Notes on a Nanobody Against an AsnC/Lrp Ligand-Binding Domain

The most distinctive feature of this site is a tryptophan on a target strand, a broad aromatic surface beside an arginine and close to a greasy helical patch. The target is the transcription regulator AsnC/Lrp ligand binding domain-containing protein, from Chloroflexota. The structures here are modelled, and every gain or loss in binding is a computed estimate, not a laboratory result.

Target sequence: MTKKAFVLINTAEGKAREVSDSIKQRNGVVSAHTVTGPYDVIAVVEAEDFTEMGNIVTAKIAHISGVDRWTVCAEHH

Starting nanobody sequence: EVQLVESGGGLVQTGDSLRLSCAASGSVLGNYVSAWFRQAPGKQRELVARVFSDGSTNYADFAKVRFTISRDTAKQTVYLQMSSLRPEDTAVYYCAVSGIFDEYWGQGTQVTVSS

Structure prediction before any mutation:
Amino acid sequence: MTKKAFVLINTAEGKAREVSDSIKQRNGVVSAHTVTGPYDVIAVVEAEDFTEMGNIVTAKIAHISGVDRWTVCAEHH
Amino acid sequence: EVQLVESGGGLVQTGDSLRLSCAASGSVLGNYVSAWFRQAPGKQRELVARVFSDGSTNYADFAKVRFTISRDTAKQTVYLQMSSLRPEDTAVYYCAVSGIFDEYWGQGTQVTVSS
Repeated sequence: MTKKAFVLINTAEGKAREVSDSIKQRNGVVSAHTVTGPYDVIAVVEAEDFTEMGNIVTAKIAHISGVDRWTVCAEHH
Repeated sequence: EVQLVESGGGLVQTGDSLRLSCAASGSVLGNYVSAWFRQAPGKQRELVARVFSDGSTNYADFAKVRFTISRDTAKQTVYLQMSSLRPEDTAVYYCAVSGIFDEYWGQGTQVTVSS
């Protein structure tokens, strides 16, 4: 019933911590982490369905200042 | 599938204005977010501006005053109005539309601003 996804985020230079802190506060976000490698922040998102998932990612997370791009990896069983 | 074609780039002088257009050749529906990115030689691609399906916008700090993103949903076209152009705005400008799991990019249009 609940869907889980890993949102891989690239941020503007120097914005990873600020973006991570802002993402943590959004409804549907389980956790957010600054990381090394090809991405800057990874967020774990849960939603009832893929419509709600889209709203969390493209409406809430994408509006945060400093979020440049996202890639969504839905959990698969 | 969506195909995006940018136009409106060119060579201009410092202080000039330029309007970039991005025409979508397929249906862009639902929660797609439209954006302009740019990439100068030897630099990473960076977000310039984003317009959401509800009409709200988000801008990079360097673009907030001088650039305006807009969208004409009837024409399925995204615009970037650039004013007070400077040499540091010289780049290839890319149009993109992004959903949850998919993303479409144009081929880019060159903007060159001479001093």

The tryptophan is target W70. In the starting model, binder V33 (CDR1), R50 (CDR2) and S98 (CDR3) pack against it, and the backbone of binder G99 hydrogen-bonds to it. Next door, binder E103 forms a salt bridge with target R69. Binder I100 and F101 cover the greasy patch, which includes target F50, M53 and V72. Binder F52, S56 and N58, all in CDR2, meet the helix end around target A62 and H63.

Mutant 1. The substitution is F101L, in CDR3. It is strongly disfavored by the calculation, so the running best stays as it was. F101 packs on target F50, V72 and A74; the model cannot place L101 with confidence. A likely reason is that leucine lacks the flat aromatic ring that phenylalanine offers this patch.

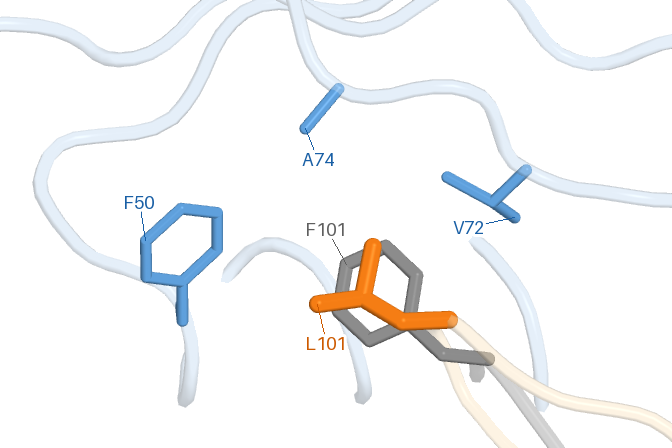
F101L beside target F50, V72 and A74, with the old side chain in gray, the new one in orange and the target's residues in blue. These views use one predicted model apiece and draw its polar contacts as dashes; the description keeps to bonds found in a majority of the models.

Mutant 2. Two substitutions arrive together: R50Q in CDR2 and E103D in CDR3. Predicted binding is plainly weaker, and the running best is kept. R50 hydrogen-bonds to the backbone of target V67 and D68 and packs on W70, while E103 pairs with target R69. Neither replacement is placed reliably. Glutamine gives up arginine's charge and aspartate is shorter than glutamate, so either could contribute; the pair does not say which matters more.

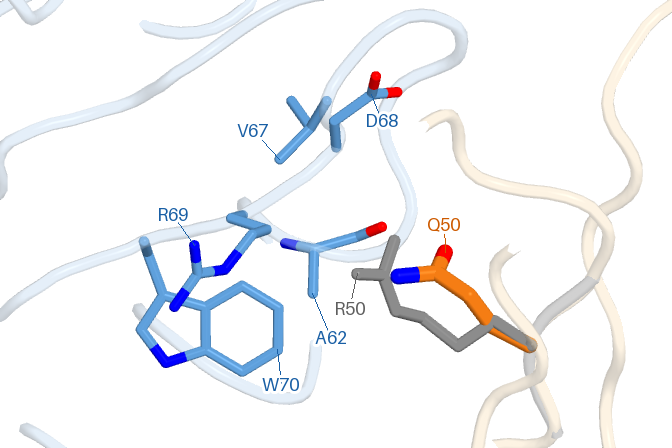
R50Q, laid onto the earlier design's pose, near target V67, D68 and W70.

Mutant 3. The substitutions are V33I in CDR1 and I100L in CDR3. The modelled interaction gets much stronger, and this mutant becomes the running best. V33 touches only target W70; I33 reaches T58 as well. I100 packs on target M53, G54 and V72, whereas L100 packs on M53, G54, V57 and T58. Binder F37, in the framework, also gains a contact with target D68. The inference is that better-fitting greasy side chains cover more of the patch, though the two changes are not separated.

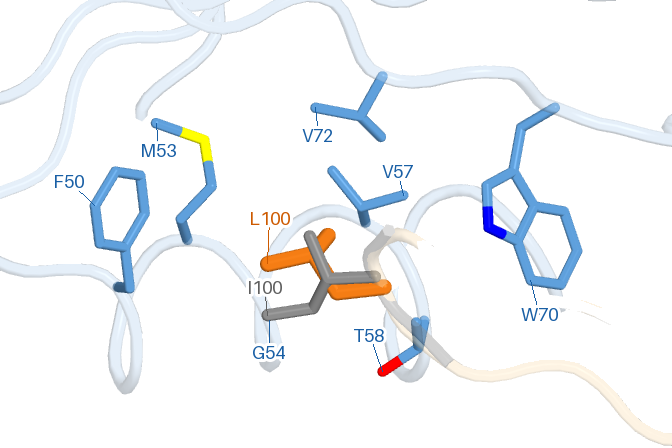
I100L beside target M53, G54, V57, T58 and V72.

Mutant 4. N58F in CDR2 is combined with G99L in CDR3. The pair is computed to be very unfavorable, and the running best does not change. N58 hydrogen-bonds to the backbone of target H63; F58 packs on S65 instead. The backbone hydrogen bond from G99 to target W70 disappears, leaving L99 with only a marginal contact there. Two further ties vanish: the hydrogen bond from binder S56 to H63 and the salt bridge from binder D61 to target K15. Losing so many polar links probably outweighs the new packing.

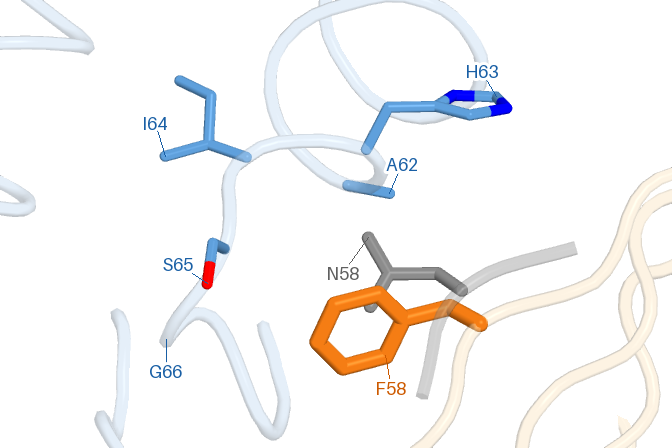
N58F near target H63, I64 and S65.

Mutant 5. F101L returns, now on the improved background. Predicted binding is again much weaker, and the running best stands. F101 here packs on target F50 and V72, and once more L101 has no dependable placement. The repeat fits the earlier inference that an aromatic ring suits this spot while residue 101 is covering the patch.

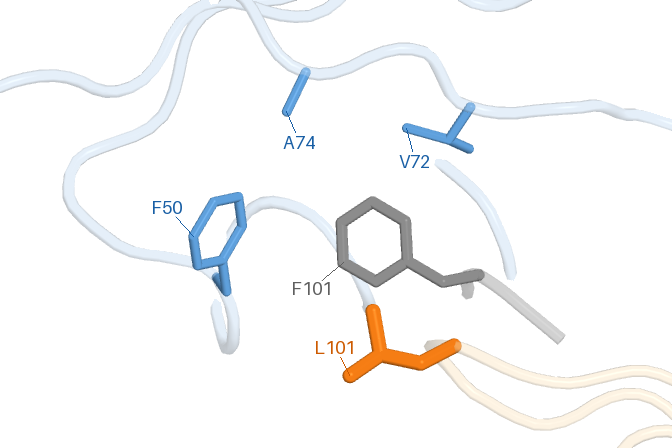
F101L, laid onto the earlier design's pose, beside target F50, V72 and A74.

Mutant 6. CDR2 takes two substitutions, F52Y and S56I. They are heavily disfavored by the calculation, and the running best is retained. F52 packs on target A62 and H63, and S56 hydrogen-bonds to H63; both contacts become uncertain. Tyrosine adds a polar hydroxyl to a greasy contact, and isoleucine cannot replace serine's hydrogen bond. Either may hurt, and this mutant cannot divide the blame.

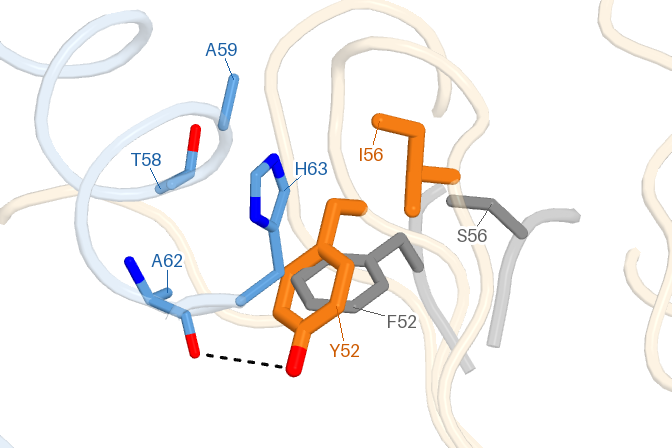
F52Y and S56I near target T58, A59, A62 and H63.

Mutant 7. Three CDR3 substitutions come at once: G99F, F101Y and E103L. The modelled interaction gets far weaker, and the running best holds. Before the change, the G99 backbone hydrogen-bonds to target W70, F101 packs on F50 and V72, and E103 pairs with R69. None of the three new side chains settles into a trustworthy position. The clearest chemical loss is at 103, where uncharged leucine cannot form a salt bridge with arginine, but the other two changes may matter as well.

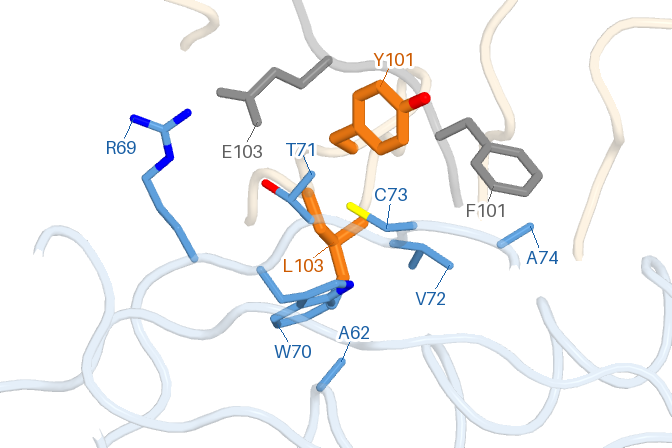
F101Y and E103L near target R69, W70 and V72.

Mutant 8. The substitutions are I33V in CDR1, R50S in CDR2 and L100V in CDR3. Predicted binding falls sharply, and the running best is unchanged. I33 packs on target T58 and W70, R50 holds the V67 and D68 backbone, and L100 packs on M53, G54, V57 and T58. All three contacts lose their confident placement. Every replacement is smaller, so lost reach is a reasonable inference for the set, not for any one member.

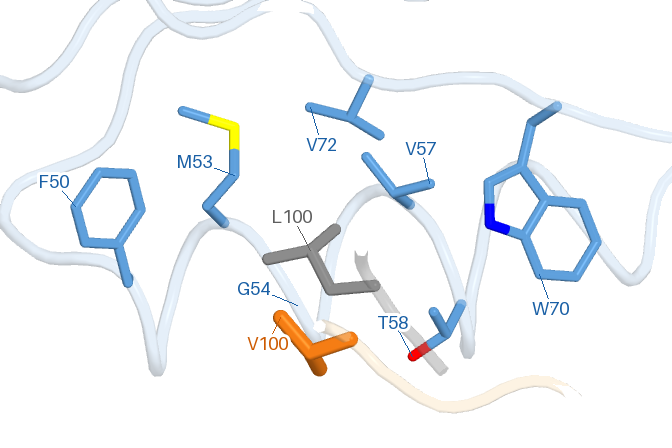
L100V, laid onto the earlier design's pose, beside target M53, G54, V57 and T58.

Mutant 9. A single substitution, N58L, is made in CDR2. It is computed to be favorable, by a plain margin, and becomes the running best. N58 hydrogen-bonds to the backbone of target H63; L58 gives that up and packs on H63 and S65. Because nothing else changes, the gain belongs to this position. Greasy leucine presumably earns more from packing than asparagine does from its hydrogen bond.

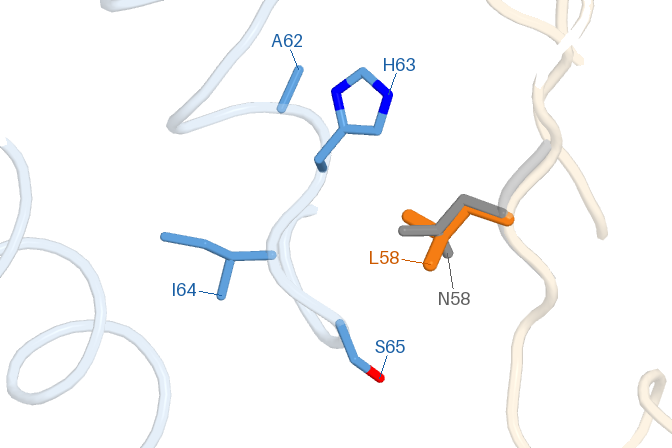
N58L beside target A62, H63, I64 and S65.

Mutant 10. F52H and L58Y are both in CDR2. The calculation disfavors them strongly, and the running best remains. F52 packs on target A62 and H63, and L58 packs on H63 and S65; neither new residue is modelled with certainty. Both replacements are more polar than what they displace, which may suit these packing contacts poorly, but their effects are not separated.

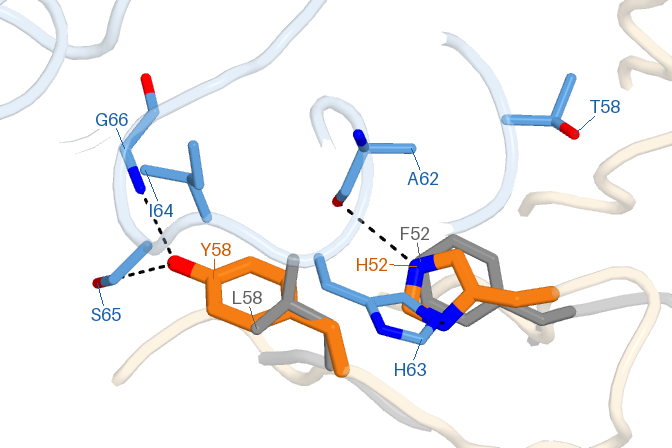
F52H and L58Y near target A62, H63 and S65.

Mutant 11. CDR3 receives G99R and L100F. Predicted binding is weaker, clearly though not drastically, and the running best stays in place. The direct contacts do not explain this: R99 keeps the backbone hydrogen bond to target W70, and F100 packs on M53, G54, V57 and V72 just as L100 does. The losses are at neighboring binder residues, where S98 leaves W70 and F101 leaves F50. Crowding from two larger side chains is a possible cause.

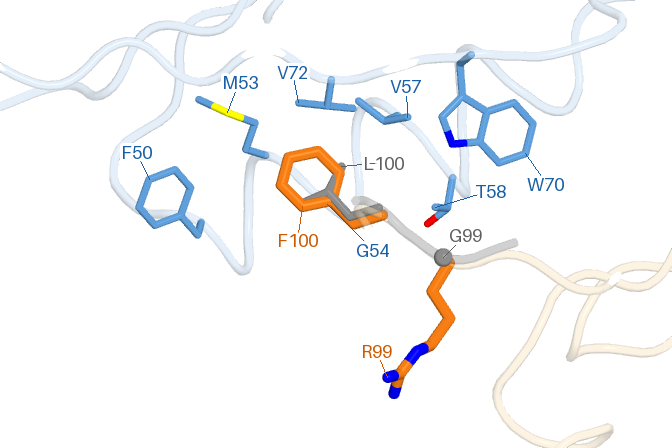
G99R and L100F beside target M53, V57, W70 and V72.

Mutant 12. R50W in CDR2 is paired with E103S in CDR3. The modelled interaction becomes much weaker, so the running best carries on. R50 hydrogen-bonds to the backbone of target V67 and D68 and packs on W70, while E103 pairs with R69. Both contacts are now unresolved. Each substitution removes a charged side chain, and serine in particular cannot keep a salt bridge with R69.

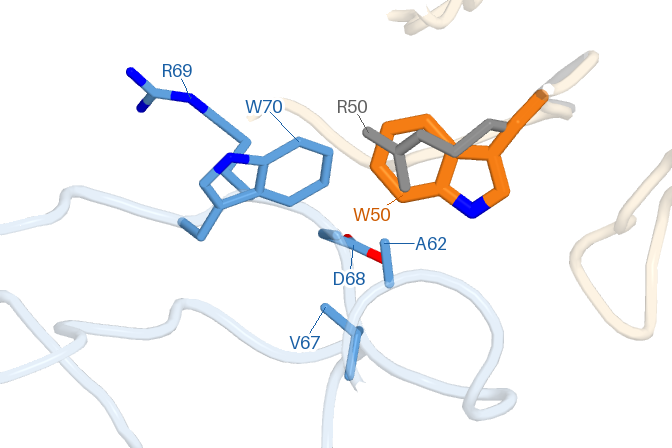
R50W, laid onto the earlier design's pose, near target V67, D68 and W70.

Mutant 13. F52I in CDR2 joins L100F in CDR3. This pair is computed to be highly unfavorable, and the running best is not replaced. F52 packs on target A62 and H63, and L100 on M53, G54, V57 and V72; the model is unsure of both replacements. Isoleucine is greasy but not aromatic, so loss of the ring at 52 is one plausible reason, with F100 an untested partner in the result.

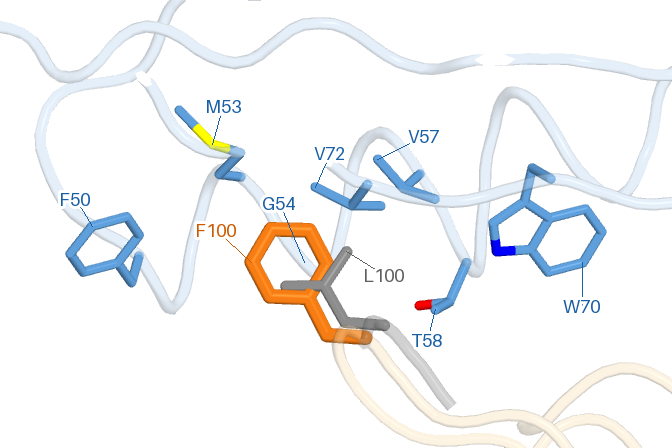
L100F beside target F50, M53, G54, V57 and V72.

Mutant 14. Three substitutions are made: L29I and S34P in CDR1, and L100W in CDR3. Predicted binding is plainly stronger, and this mutant becomes the running best. Residues 29 and 34 have no steady target contact before or after. L100 packs on target M53, G54, V57 and V72; W100 keeps all four, adds F50 and gains a backbone hydrogen bond to W70. Meanwhile F101 loses its packing on F50 and V72. Tryptophan's large aromatic surface is the likeliest source of the gain, but the CDR1 changes are not ruled out.

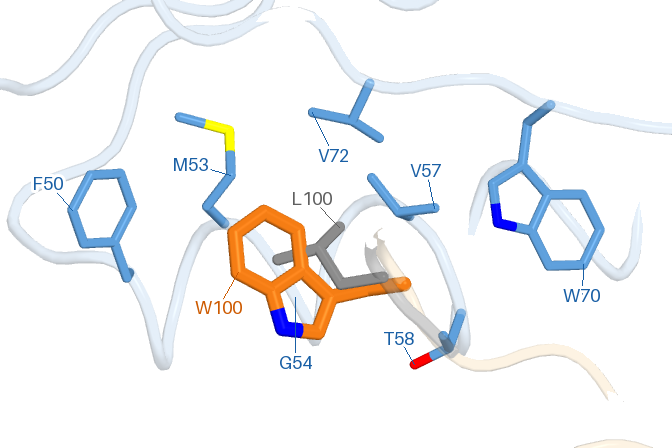
L100W beside target F50, M53, G54, V57, W70 and V72.

Mutant 15. The CDR3 substitutions are G99V and E103Y. They are strongly disfavored by the calculation, and the running best survives. The G99 backbone hydrogen-bonds to target W70 and E103 pairs with R69; neither link is confidently modelled afterward. Tyrosine carries no negative charge to answer R69, while the share owed to valine is unknown.

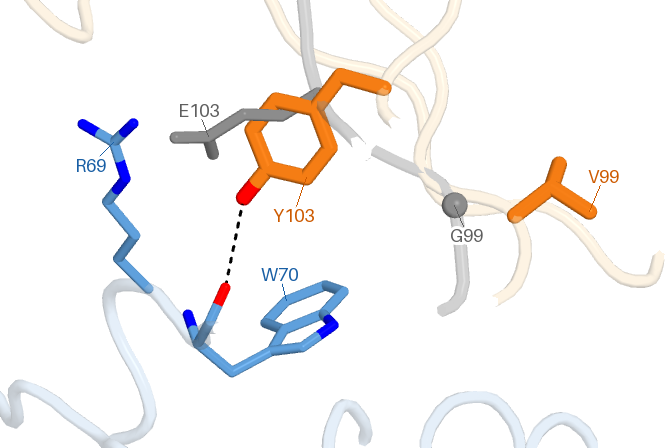
G99V and E103Y near target R69 and W70.

Mutant 16. F101I is tested alone in CDR3. Predicted binding is essentially unchanged, and the running best is kept. F101 now only grazes target V72, and I101 packs on it more firmly, yet this brings no computed benefit. With W100 covering the patch, residue 101 probably has less to contribute than before.

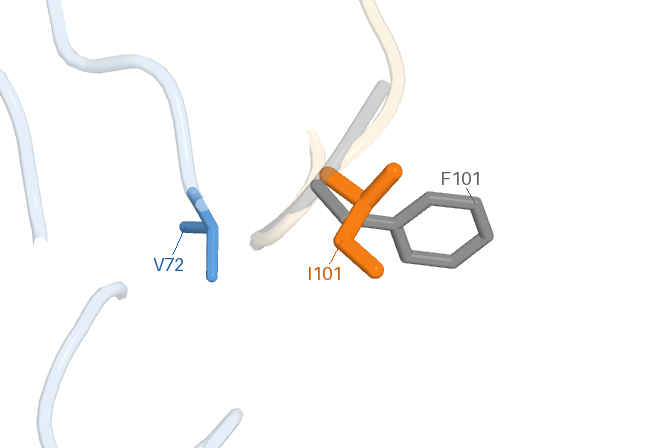
F101I beside target V72.

Mutant 17. I33F in CDR1 accompanies F52Y in CDR2. The modelled interaction weakens greatly, leaving the running best as it was. I33 packs on target T58 and W70, and F52 on A62 and H63; both placements become doubtful. Phenylalanine may be too bulky for the space at 33, but the tyrosine at 52 could equally be responsible.

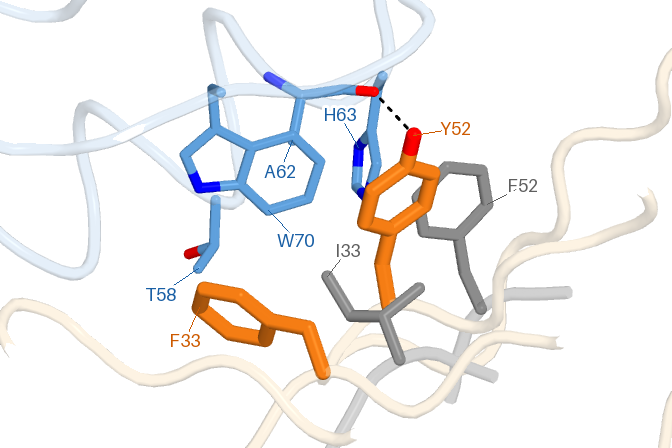
I33F and F52Y near target T58, A62, H63 and W70.

Mutant 18. F52Y appears with S98Y, in CDR2 and CDR3. Predicted binding is far weaker, and the running best stays. F52 packs on target A62 and H63, and small S98 packs on W70; neither replacement is securely positioned. Tyrosine is much larger than serine, so crowding against W70 is possible, though not isolated from the change at 52.

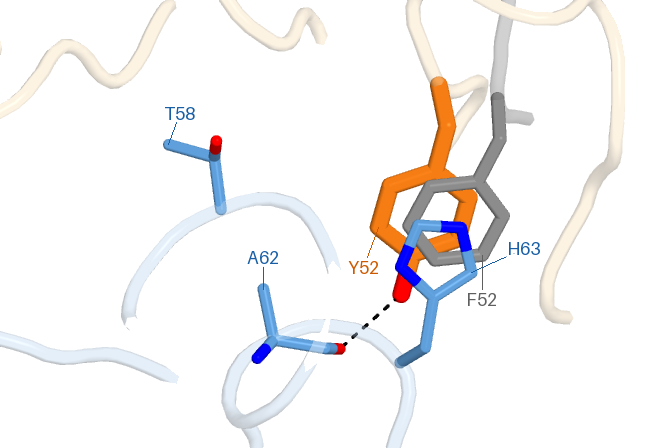
F52Y beside target T58, A62 and H63.

The overall best is therefore mutant 14, which carries L29I, V33I, S34P, N58L and I100W relative to the start. Its predicted binding is much stronger than the starting design's.

Final nanobody sequence: EVQLVESGGGLVQTGDSLRLSCAASGSVIGNYIPAWFRQAPGKQRELVARVFSDGSTLYADFAKVRFTISRDTAKQTVYLQMSSLRPEDTAVYYCAVSGWFDEYWGQGTQVTVSS

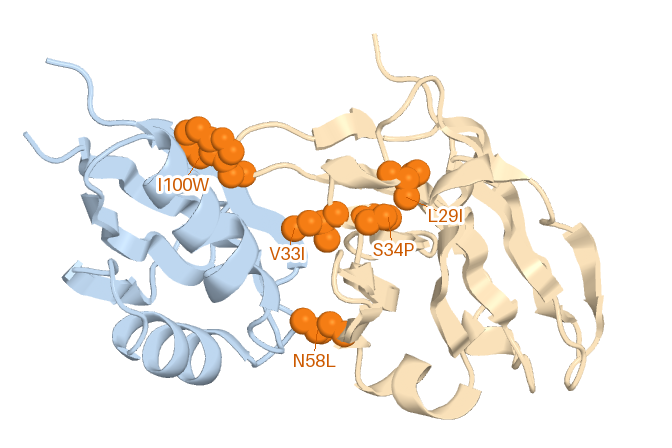
The whole final complex, with the target in pale blue, the binder in pale orange and the side chains that differ from the start as orange spheres.

What does this target want from a binder? The predictions favor a large, greasy residue at binder 100 to cover target F50, M53, G54, V57 and V72. Tryptophan is the best seen, leucine serves well, and valine and phenylalanine appear only in losing combinations. At 58, leucine against H63 and S65 is the clearest lesson, since it was tested alone; phenylalanine and tyrosine fail there, but always with a partner change. Isoleucine at 33 looks suitable against T58 and W70.

Around W70, the predictions favor keeping glycine at 99 and small serine at 98. They also favor arginine at 50 for the V67 and D68 backbone, glutamate at 103 for R69, and phenylalanine at 52 for A62 and H63. Every change at these five positions loses, but always in company, so the individual costs remain uncertain. Residue 101 depends on its neighbor: phenylalanine clearly beats leucine before W100 arrives, while isoleucine does about as well afterward. The main things to avoid are removing the charges at 50 and 103, adding polarity at 52, and crowding the small residues beside W70.